# Reading an interface residue by residue: a minibinder against a DNA repair enzyme

The target is pyrimidine dimer DNA glycosylase, an enzyme that starts the repair of UV-damaged DNA. The binder is a 75-residue minibinder built from three helices.

Target sequence: MRIWDIPPEKMCRQHLLGEHRELHALWSIITNNKKAYAHHPETLRWKGKLKALYLRHEALVEEMSKRGYKHHTPLDPALATGVAVQNEFVTTYEEQVRILKERGCDCRV

Starting design: GREELKEFLLSLVREMAKEEFKEGEEDLMEEFINFMEEFIEDLLRYGGDDETREELAEFLKEMFELFFKPFIAEQ

Predicted starting complex, target first:
């Protein structure tokens, strides 16, 4: 489970759509206080930052729309509370770029 | 151990996928099962110490439903 810190327009189909699904998991884990994943680095990083996570979701959805992917799974904006900026990284932007290059996907990194 | 737990959870995913995907959707179903397998591997890497098998199965069913809706919408 990972929310990338890379602009959505640089992500390949697989990583863009996969991140969107995993963002929904993370949103549910935090908003419902799920026991599973409670100690996952992404859960810890995004706790208290649902506004920032909501904005990331909207950025993914905007890119999905530009590519013609359908989207019918909005987040509830009333739950988008807390800090509106994510500046705490599990891995650096440079390391994330290296991971994507090693995967050999069509990501533009 | 962990490998037995992974196979149990993956068997649940395969059963749920058979109920959700129709005849002729085998490639889509396999793509979704592969996504779920990666999710299970990550889940067991970072969790599972304090959860019973039944608690993990319930969580996985919730995540299956939560992932399935956007996966189908994207098609």
């Amino acid at each position: 489970m990972r929310i990338w810190d890379i602009p959505p327009e640089k992500m390949c189909r697989q990583h863009l759509l996969g991140e969107h699904r995993e963002l929904h998991a993370l949103w549910s884990i935090i908003t419902n206080n799920k026991k599973a994943y409670a100690h996952h680095p992404e859960t810890l990083r995004w706790k208290g930052k649902l506004k920032a996570l909501y904005l990331r979701h909207e950025a993914l959805v905007e890119e999905m729309s530009k590519r013609g992917y359908k989207h019918h799974t909005p987040l509830d904006p009333a739950l988008a509370t807390g800090v509106a900026v994510q500046n705490e990284f599990v891995t650096t932007y440079e390391e994330q770029v290296r991971i994507l290059k090693e995967r050999g996907c069509d990501c533009r990194v | 151990g962990r490998e037995e737990l992974k196979e149990f959870l993956l068997s649940l995913v395969r059963e749920m996928a058979k109920e959700e995907f129709k005849e002729g959707e085998e490639d889509l179903m396999e793509e979704f099962i592969n996504f779920m397998e990666e999710f299970i591997e990550d889940l067991l890497r970072y969790g599972g110490d304090d959860e019973t098998r039944e608690e993990l199965a319930e969580f996985l069913k919730e995540m299956f439903e939560l992932f399935f809706k956007p996966f189908i919408a994207e098609q």

Everything below is computed, not measured: a structure prediction model scores each interface, and that score, not a lab assay, decides every outcome. Whether any of these designs binds in reality is unknown.

In the starting pose, the binder's second and third helices do the touching. At one end, binder Asp42, Leu43 and Phe59 sit by the target's Met1 and the loop from Lys34 to His40. In the middle, Met63, Leu66 and Phe67 lie along a target helix near Arg21, His24 and Ala25. At the other end, Pro70, Phe71 and Glu74 reach Leu17, Arg21 and Thr73. Much of this surface is basic, with greasy patches between the charges.

Each variant below is compared with the parent sequence, meaning the best design so far.

## E62D + L66K + F71W

Q: I only have budget for variants that improve binding. Does E62D + L66K + F71W qualify?

A: It doesn't; predicted binding goes down sharply, and the parent sequence stays. All three mutations are on the third helix. In the parent, Glu62 forms a salt bridge with target Lys34, Leu66 rests against His24, and Phe71 covers Arg21. The model finds no dependable placement for the variant, so its new contacts can't be read. L66K does put a charge where a greasy side chain sat, which may hurt, but nothing here separates the three.

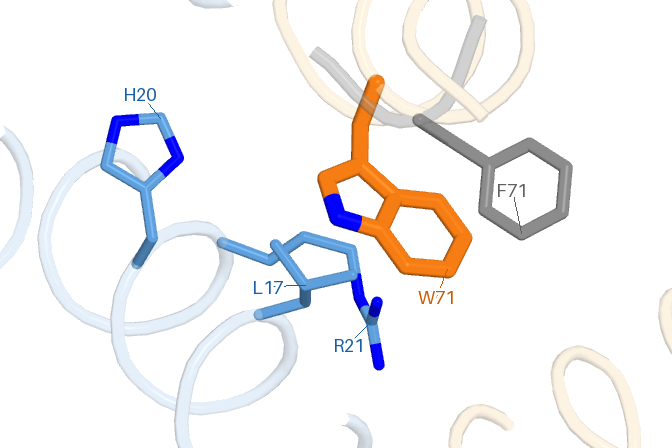
Close-up of F71W, with the old side chain in gray, the new one in orange and target residues Leu17, His20 and Arg21 in blue. These views use one predicted model apiece and draw its polar contacts as dashes; a bond that most other predictions lack is treated as absent in the text.

## F35Q + D42F + L43F + E74D

Q: Could you give me your verdict on F35Q + D42F + L43F + E74D: a help, a hindrance, or neither for binding the target?

A: A hindrance, and a large one by prediction; the parent sequence stays. In the parent, Asp42 on the second helix hydrogen-bonds to the backbone of target Met1 and to Tyr37 and His40. Its neighbor Leu43 packs against Tyr37, Phe35 lies over Arg21 and Glu22, and Glu74 pairs with Arg21. The variant has no trustworthy pose. One likely factor is D42F, since phenylalanine's side chain can't make those hydrogen bonds, but the mutations came together.

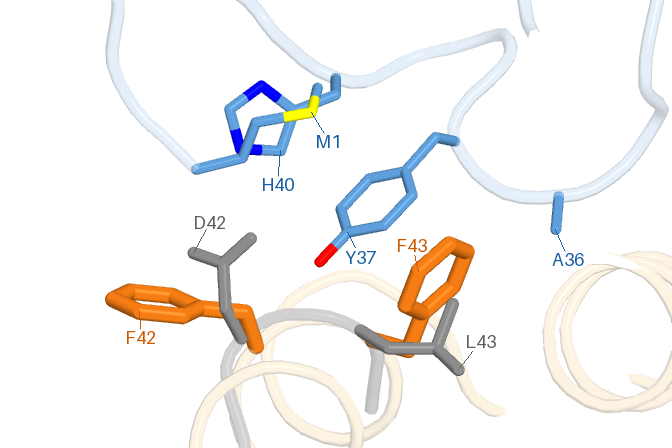
Close-up of D42F and L43F, with the variant laid onto the earlier design's pose and target residues Met1, Ala36, Tyr37 and His40 drawn.

## L66I + E74A

Q: Pick the right word for the L66I + E74A variant's binding: stronger or weaker?

A: Stronger, the model predicts, and this variant becomes the new parent sequence. Both mutations are on the third helix. Ile66 keeps Leu66's contact with target His24. Ala74 still touches Leu17 but gives up the salt bridge Glu74 made with Arg21. Losing a salt bridge would not normally suggest a gain, so the contacts don't explain this result, and the pair can't be split.

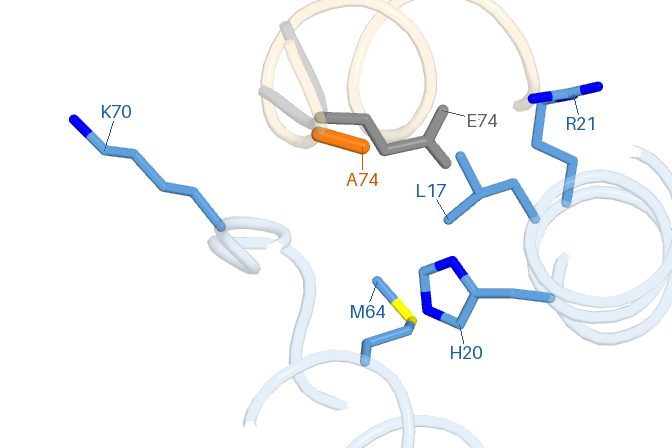
Close-up of E74A, with target residues Leu17, His20, Arg21, Met64 and Lys70 drawn.

## Y46H + E51K + P70V + F71K

Q: Does Y46H + E51K + P70V + F71K sacrifice binding strength?

A: Yes, a great deal of predicted strength is sacrificed, so the parent sequence is kept. In the loop after the second helix, His46 still meets target His40 and Pro41 but loses Tyr37. Glu51 had touched Lys35 and hydrogen-bonded to the backbone of Ala36; Lys51 holds neither. On the third helix, Val70 gains His20 and His24 while losing Thr73, and Lys71 hardly reaches Arg21. The new lysines probably suffer from like-charge repulsion near Lys35 and Arg21.

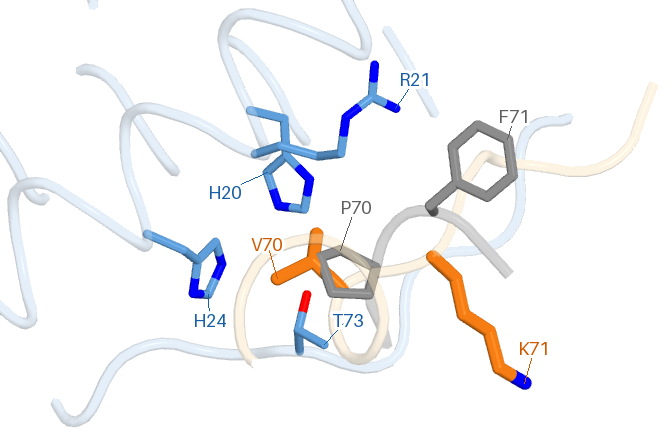
Close-up of P70V and F71K, with target residues His20, Arg21, His24 and Thr73 drawn.

## F39L + D50S + F59L + K69Q

Q: Should F39L + D50S + F59L + K69Q go into the affinity-maturation round?

A: No; it is predicted to undermine binding badly, and the parent sequence stays. There, Phe39 on the second helix packs against target Tyr37, and Asp50 in the loop makes a backbone hydrogen bond to Lys35. On the third helix, Phe59 covers Ile29, Lys34, Ala36 and Tyr37, while Lys69 touches Thr73. The variant settles into no reliable pose. Swapping broad aromatic rings for smaller leucines may cost contact, though the mutations can't be told apart.

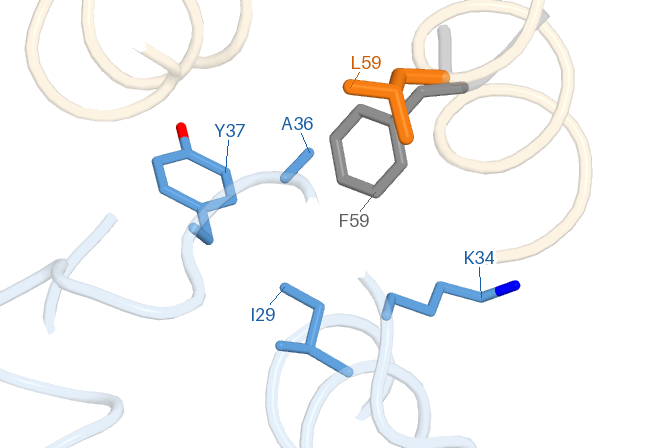
Close-up of F59L, with the variant laid onto the earlier design's pose and target residues Ile29, Lys34, Ala36 and Tyr37 drawn.

## F35E + F67K + P70V

Q: I only have budget for variants that improve binding. Does F35E + F67K + P70V qualify?

A: It qualifies; predicted binding goes up, and this is the new parent sequence. Phe35 had packed on target Arg21 and Glu22; Glu35 now forms a salt bridge with Arg21. Phe67 had covered Arg21, Glu22 and Ala25; Lys67 pairs with Glu22 and keeps Ala25. Val70 holds Arg21 and Thr73 and adds His20 and His24. Polar side chains beside a charged stretch of the target plausibly help, even though Glu31 loses its salt bridge with Arg13. Credit belongs to the set.

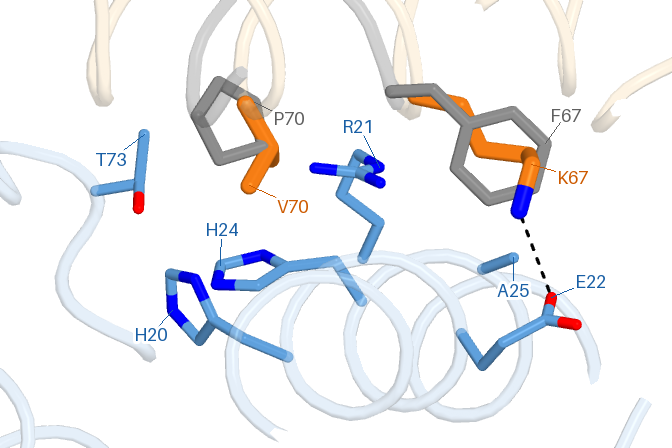
Close-up of P70V and F67K, with target residues His20, Arg21, Glu22, His24, Ala25 and Thr73 drawn.

## F59Q + E62K + I66M

Q: What is your verdict on F59Q + E62K + I66M: a help, a hindrance, or neither?

A: A hindrance, with a large predicted loss, so the parent sequence stands. Phe59 had packed on target Ile29, Lys34, Ala36 and Tyr37; Gln59 keeps only Ala36, adding a hydrogen bond to its backbone. Glu62's salt bridge with Lys34 disappears, and Lys62 hardly meets that residue. Met66 still covers His24 and also reaches Ala25. Setting lysine against lysine is a probable cost, but the loss of Phe59 is mixed in with it.

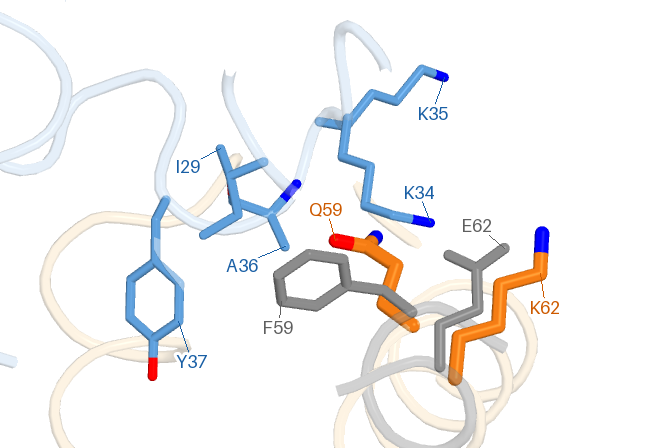
Close-up of F59Q and E62K, with target residues Ile29, Lys34, Lys35, Ala36 and Tyr37 drawn.

## L5Q + L43F + E51L

Q: Which word fits the L5Q + L43F + E51L variant's binding: stronger or weaker?

A: Weaker, by a wide predicted margin; the parent sequence stays. Position 5, on the first helix, has no lasting target contact before or after. Phe43 touches target Ala36 and Tyr37 just as Leu43 did, and Leu51 rests on Lys35 and Ala36 without Glu51's hydrogen bond. The whole pose shifts, though, and Glu35 loses Arg21. The bulkier Phe43 may be harder to accommodate, but no variant tests it alone.

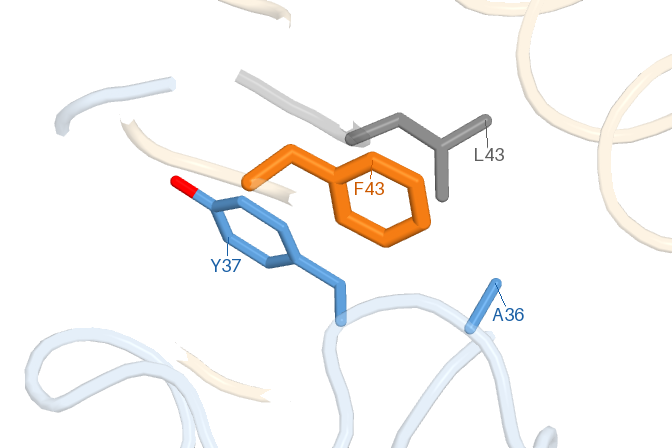
Close-up of L43F, with target residues Ala36 and Tyr37 drawn.

## E51L + E62D + F71L + A74Q

Q: Does E51L + E62D + F71L + A74Q sacrifice binding strength?

A: No, predicted strength improves, and the variant becomes the parent sequence. Leu51 packs on target Ala36 in place of Glu51's hydrogen bond. Asp62 keeps the salt bridge with Lys34, and Leu71 still covers Arg21. The clearest change is at position 74: Ala74 had only grazed Lys70, while Gln74 packs on Leu17, hydrogen-bonds to its backbone, and also hydrogen-bonds to His20 and Arg21. That polar side chain may contribute to the gain, but all four mutations arrive together.

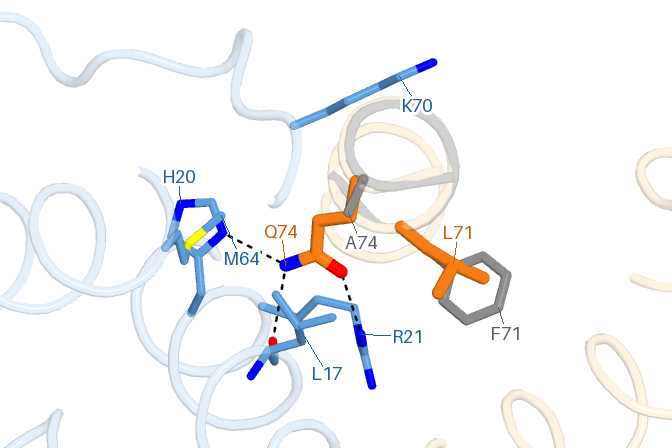
Close-up of A74Q and F71L, with target residues Leu17, His20, Arg21, Met64 and Lys70 drawn.

## F39M + L51M

Q: Should F39M + L51M go into the affinity-maturation round?

A: Optional; predicted binding seems unaffected, and the parent sequence is retained. Met39 keeps the backbone hydrogen bond to target Tyr37 and still packs there, but loses Phe39's contact with Met1. Met51 stays on Ala36 and adds Lys35. Both positions remain hydrophobic, which probably explains why so little changes.

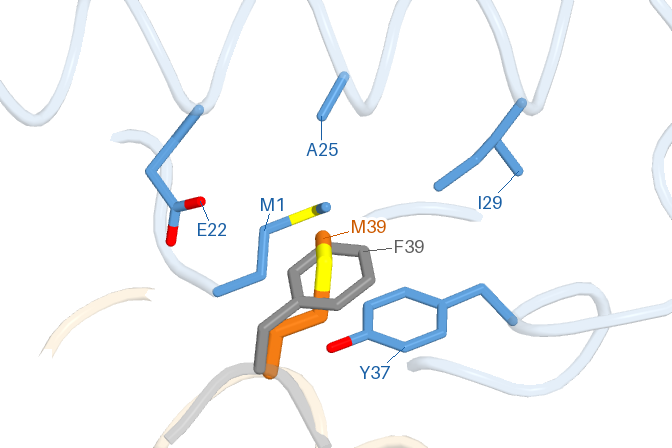
Close-up of F39M, with target residues Met1, Glu22, Ala25, Ile29 and Tyr37 drawn.

## L71K + A73V + Q74S + Q75A

Q: I can only pay for variants that improve binding. Does L71K + A73V + Q74S + Q75A qualify?

A: It doesn't; predicted binding drops steeply, and the parent sequence stays. These mutations rework the binder's C-terminal end. Leu71 had covered target Arg21, which Lys71 scarcely meets. Ser74 still touches Leu17 but loses Gln74's hydrogen bonds. Val73 packs on His71 and His72, and Ala75 picks up Tyr69. A lysine facing Arg21 likely meets repulsion, though the shorter Ser74 could matter as well.

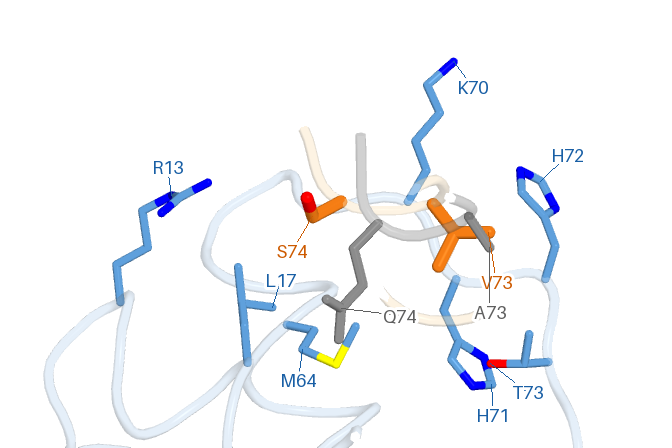
Close-up of Q74S and A73V, with target residues Arg13, Leu17, Met64, Lys70, His71, His72 and Thr73 drawn.

## E35Q + D42P + A73V + Q75L

Q: Would you call E35Q + D42P + A73V + Q75L a help, a hindrance, or neither for binding the target?

A: A hindrance, and a big one by prediction; the parent sequence holds. Asp42 had hydrogen-bonded to target His40 and the backbone of Met1. Pro42 loses both and packs on Tyr37 instead. Gln35 swaps the salt bridge with Arg21 for a hydrogen bond and adds another to the backbone of Gly18. Val73 gains firmer contact with His72 and Thr73, while Leu75 does little. Proline's side chain can't hydrogen-bond, a plausible but unisolated cause.

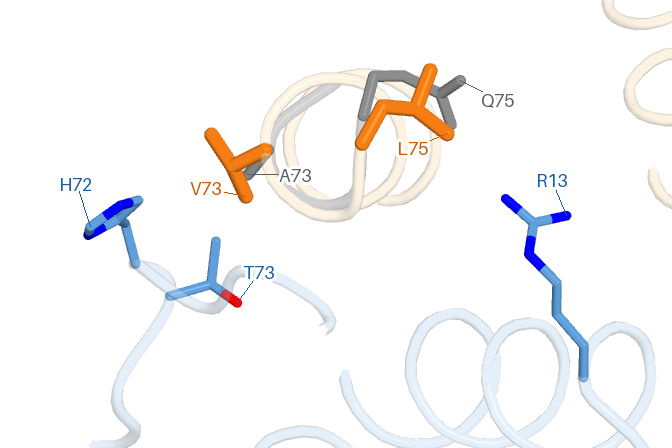
Close-up of A73V and Q75L, with target residues Arg13, His72 and Thr73 drawn.

## E35Q + L51F + K67E + Q74V

Q: Pick the right word for the E35Q + L51F + K67E + Q74V variant's binding: stronger or weaker?

A: Neither; the prediction is about equal, so the parent sequence is unchanged. Gln35 hydrogen-bonds to target Arg21 and the backbone of Gly18. Phe51 covers Lys35 and Ala36. Glu67 packs on Arg21, Glu22 and Ala25, despite lying near the like charge of Glu22. Val74 keeps Leu17 and adds Tyr69 but loses Gln74's hydrogen bonds. Gains and losses may cancel; the contacts don't settle it.

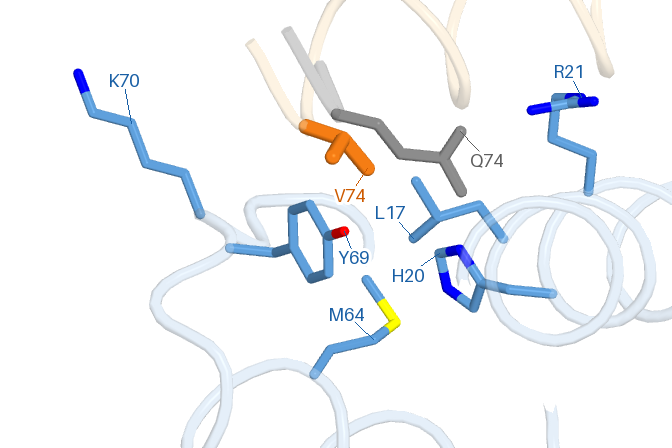
Close-up of Q74V, with target residues Leu17, His20, Arg21, Met64, Tyr69 and Lys70 drawn.

## E31D + D42E + L71A

Q: Does E31D + D42E + L71A sacrifice binding strength?

A: No, predicted strength is preserved, though not improved, and the parent sequence stays. Glu42 repeats Asp42's contacts: hydrogen bonds to target His40 and the backbone of Met1. Asp31 loses a faint touch on Gln14, and Ala71 only brushes Arg21, where Leu71 had packed. Keeping an acid at position 42 probably helps the variant hold level.

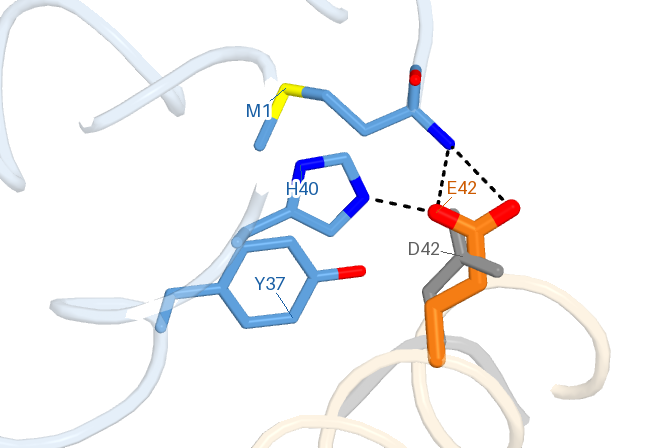
Close-up of D42E, with target residues Met1, Tyr37 and His40 drawn.

## E35Y + V70N

Q: Should E35Y + V70N go into the affinity-maturation round?

A: No; it is predicted to undermine binding, and the parent sequence remains. Tyr35 gives up the salt bridge with target Arg21 and turns to Glu22, with a hydrogen bond and some packing. Asn70 keeps Arg21, His24 and Thr73, adding a hydrogen bond to Thr73, but loses His20. Losing the charge pairing with Arg21 may hurt, though V70N could share the blame.

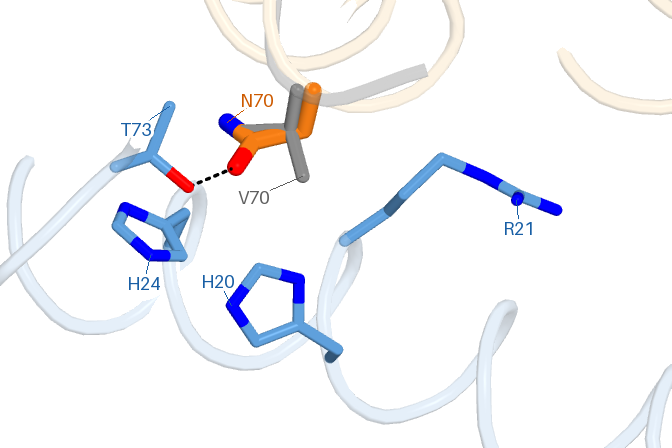
Close-up of V70N, with target residues His20, Arg21, His24 and Thr73 drawn.

## E31W + E35N + L51I + K67Q

Q: My budget covers only variants that improve binding. Does E31W + E35N + L51I + K67Q qualify?

A: It doesn't; predicted binding is flat, and the parent sequence stays. Trp31 packs on target Gln14, Leu17 and Arg21, where Glu31 had scarcely touched Gln14. Asn35 replaces the salt bridge to Arg21 with a hydrogen bond. Ile51 holds Ala36 and adds Lys35, and Gln67 holds Ala25 and adds Arg21. The extra contact brings no predicted benefit, and the contacts don't say why.

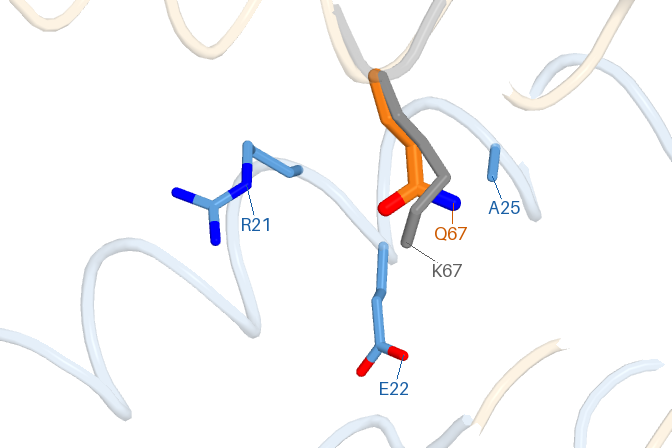
Close-up of K67Q, with target residues Arg21, Glu22 and Ala25 drawn.

## Y46F + L51M + F59L

Q: What's the verdict on Y46F + L51M + F59L: a help, a hindrance, or neither?

A: A hindrance, the model predicts, so the parent sequence stays. Phe46 keeps target His40 and Pro41, and Met51 keeps Ala36. The visible loss is at position 59, where Leu59 holds Ala36 but drops Ile29, Lys34 and Tyr37. The smaller, non-aromatic side chain is a likely reason, although the three mutations weren't separated.

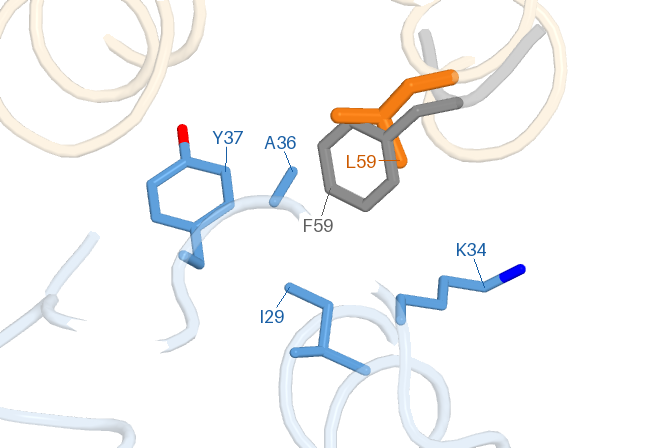
Close-up of F59L, with target residues Ile29, Lys34, Ala36 and Tyr37 drawn.

## E31T + F39Y

Q: Stronger or weaker: which describes the E31T + F39Y variant's binding?

A: Neither; it is predicted to be about equal, and the parent sequence is kept. Tyr39 preserves Phe39's packing on target Met1 and Tyr37 and its backbone hydrogen bond to Tyr37, while adding Glu22. Thr31 loses only a passing touch on Gln14. Tyrosine retains the aromatic ring, which probably accounts for the small effect.

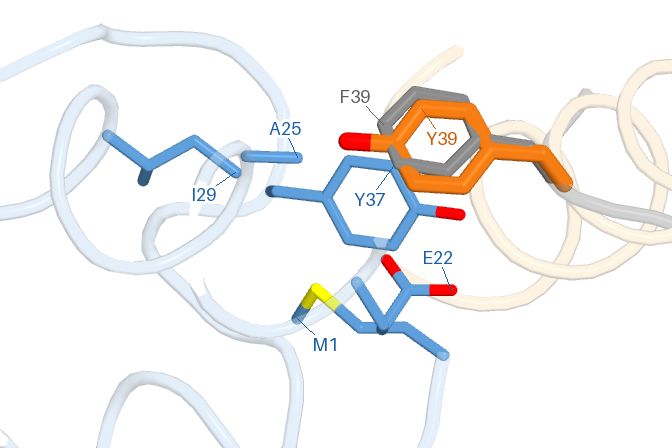
Close-up of F39Y, with target residues Met1, Glu22, Ala25, Ile29 and Tyr37 drawn.

## The best design

The overall best is the E51L + E62D + F71L + A74Q variant, which also carries L66I, F35E, F67K and P70V. It is predicted to be far better than the starting design, with a confidently modelled interface.

Final design: GREELKEFLLSLVREMAKEEFKEGEEDLMEEFINEMEEFIEDLLRYGGDDLTREELAEFLKDMFEIKFKVLIAQQ

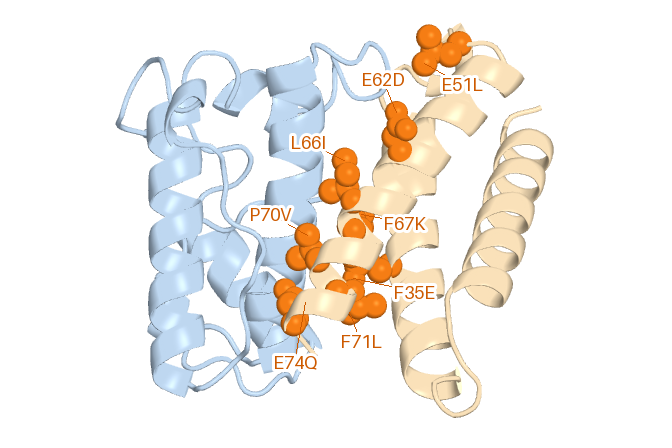
The whole final complex, with the target in pale blue, the binder in pale orange and the side chains that differ from the start as orange spheres.

## What this target wants from a binder

At the Met1 and His40 end, the predictions favor an acid at position 42. Aspartate and glutamate both keep its hydrogen bonds, while phenylalanine and proline appear only in variants that fall sharply. Position 62 also suits an acid, facing target Lys34; lysine there coincides with a large loss.

Position 59 favors phenylalanine, which spans Ile29 to Tyr37. Every variant replacing it loses ground, always alongside other mutations. Position 39 is more forgiving: methionine and tyrosine hold level, though leucine sits in a failed group. Leucine is the safer choice at 43, and small hydrophobic side chains such as isoleucine suit 66. Position 51 accepts several hydrophobic residues.

Near Arg21, position 35 works with glutamate, and glutamine or asparagine can hold level in some combinations. Valine is favored at 70 in the final setting. At 71, leucine works and alanine is tolerated, but both variants with lysine fall far. Glutamine at 74 makes useful-looking hydrogen bonds, yet valine can also hold level, so those bonds may not be essential.

The broad advice is to match charge and keep the greasy contacts covered. Avoid placing lysine against Lys34, Lys35 or Arg21, and don't assume that more contact means better predicted binding. Since most mutations were tested in groups, these are leanings rather than rules.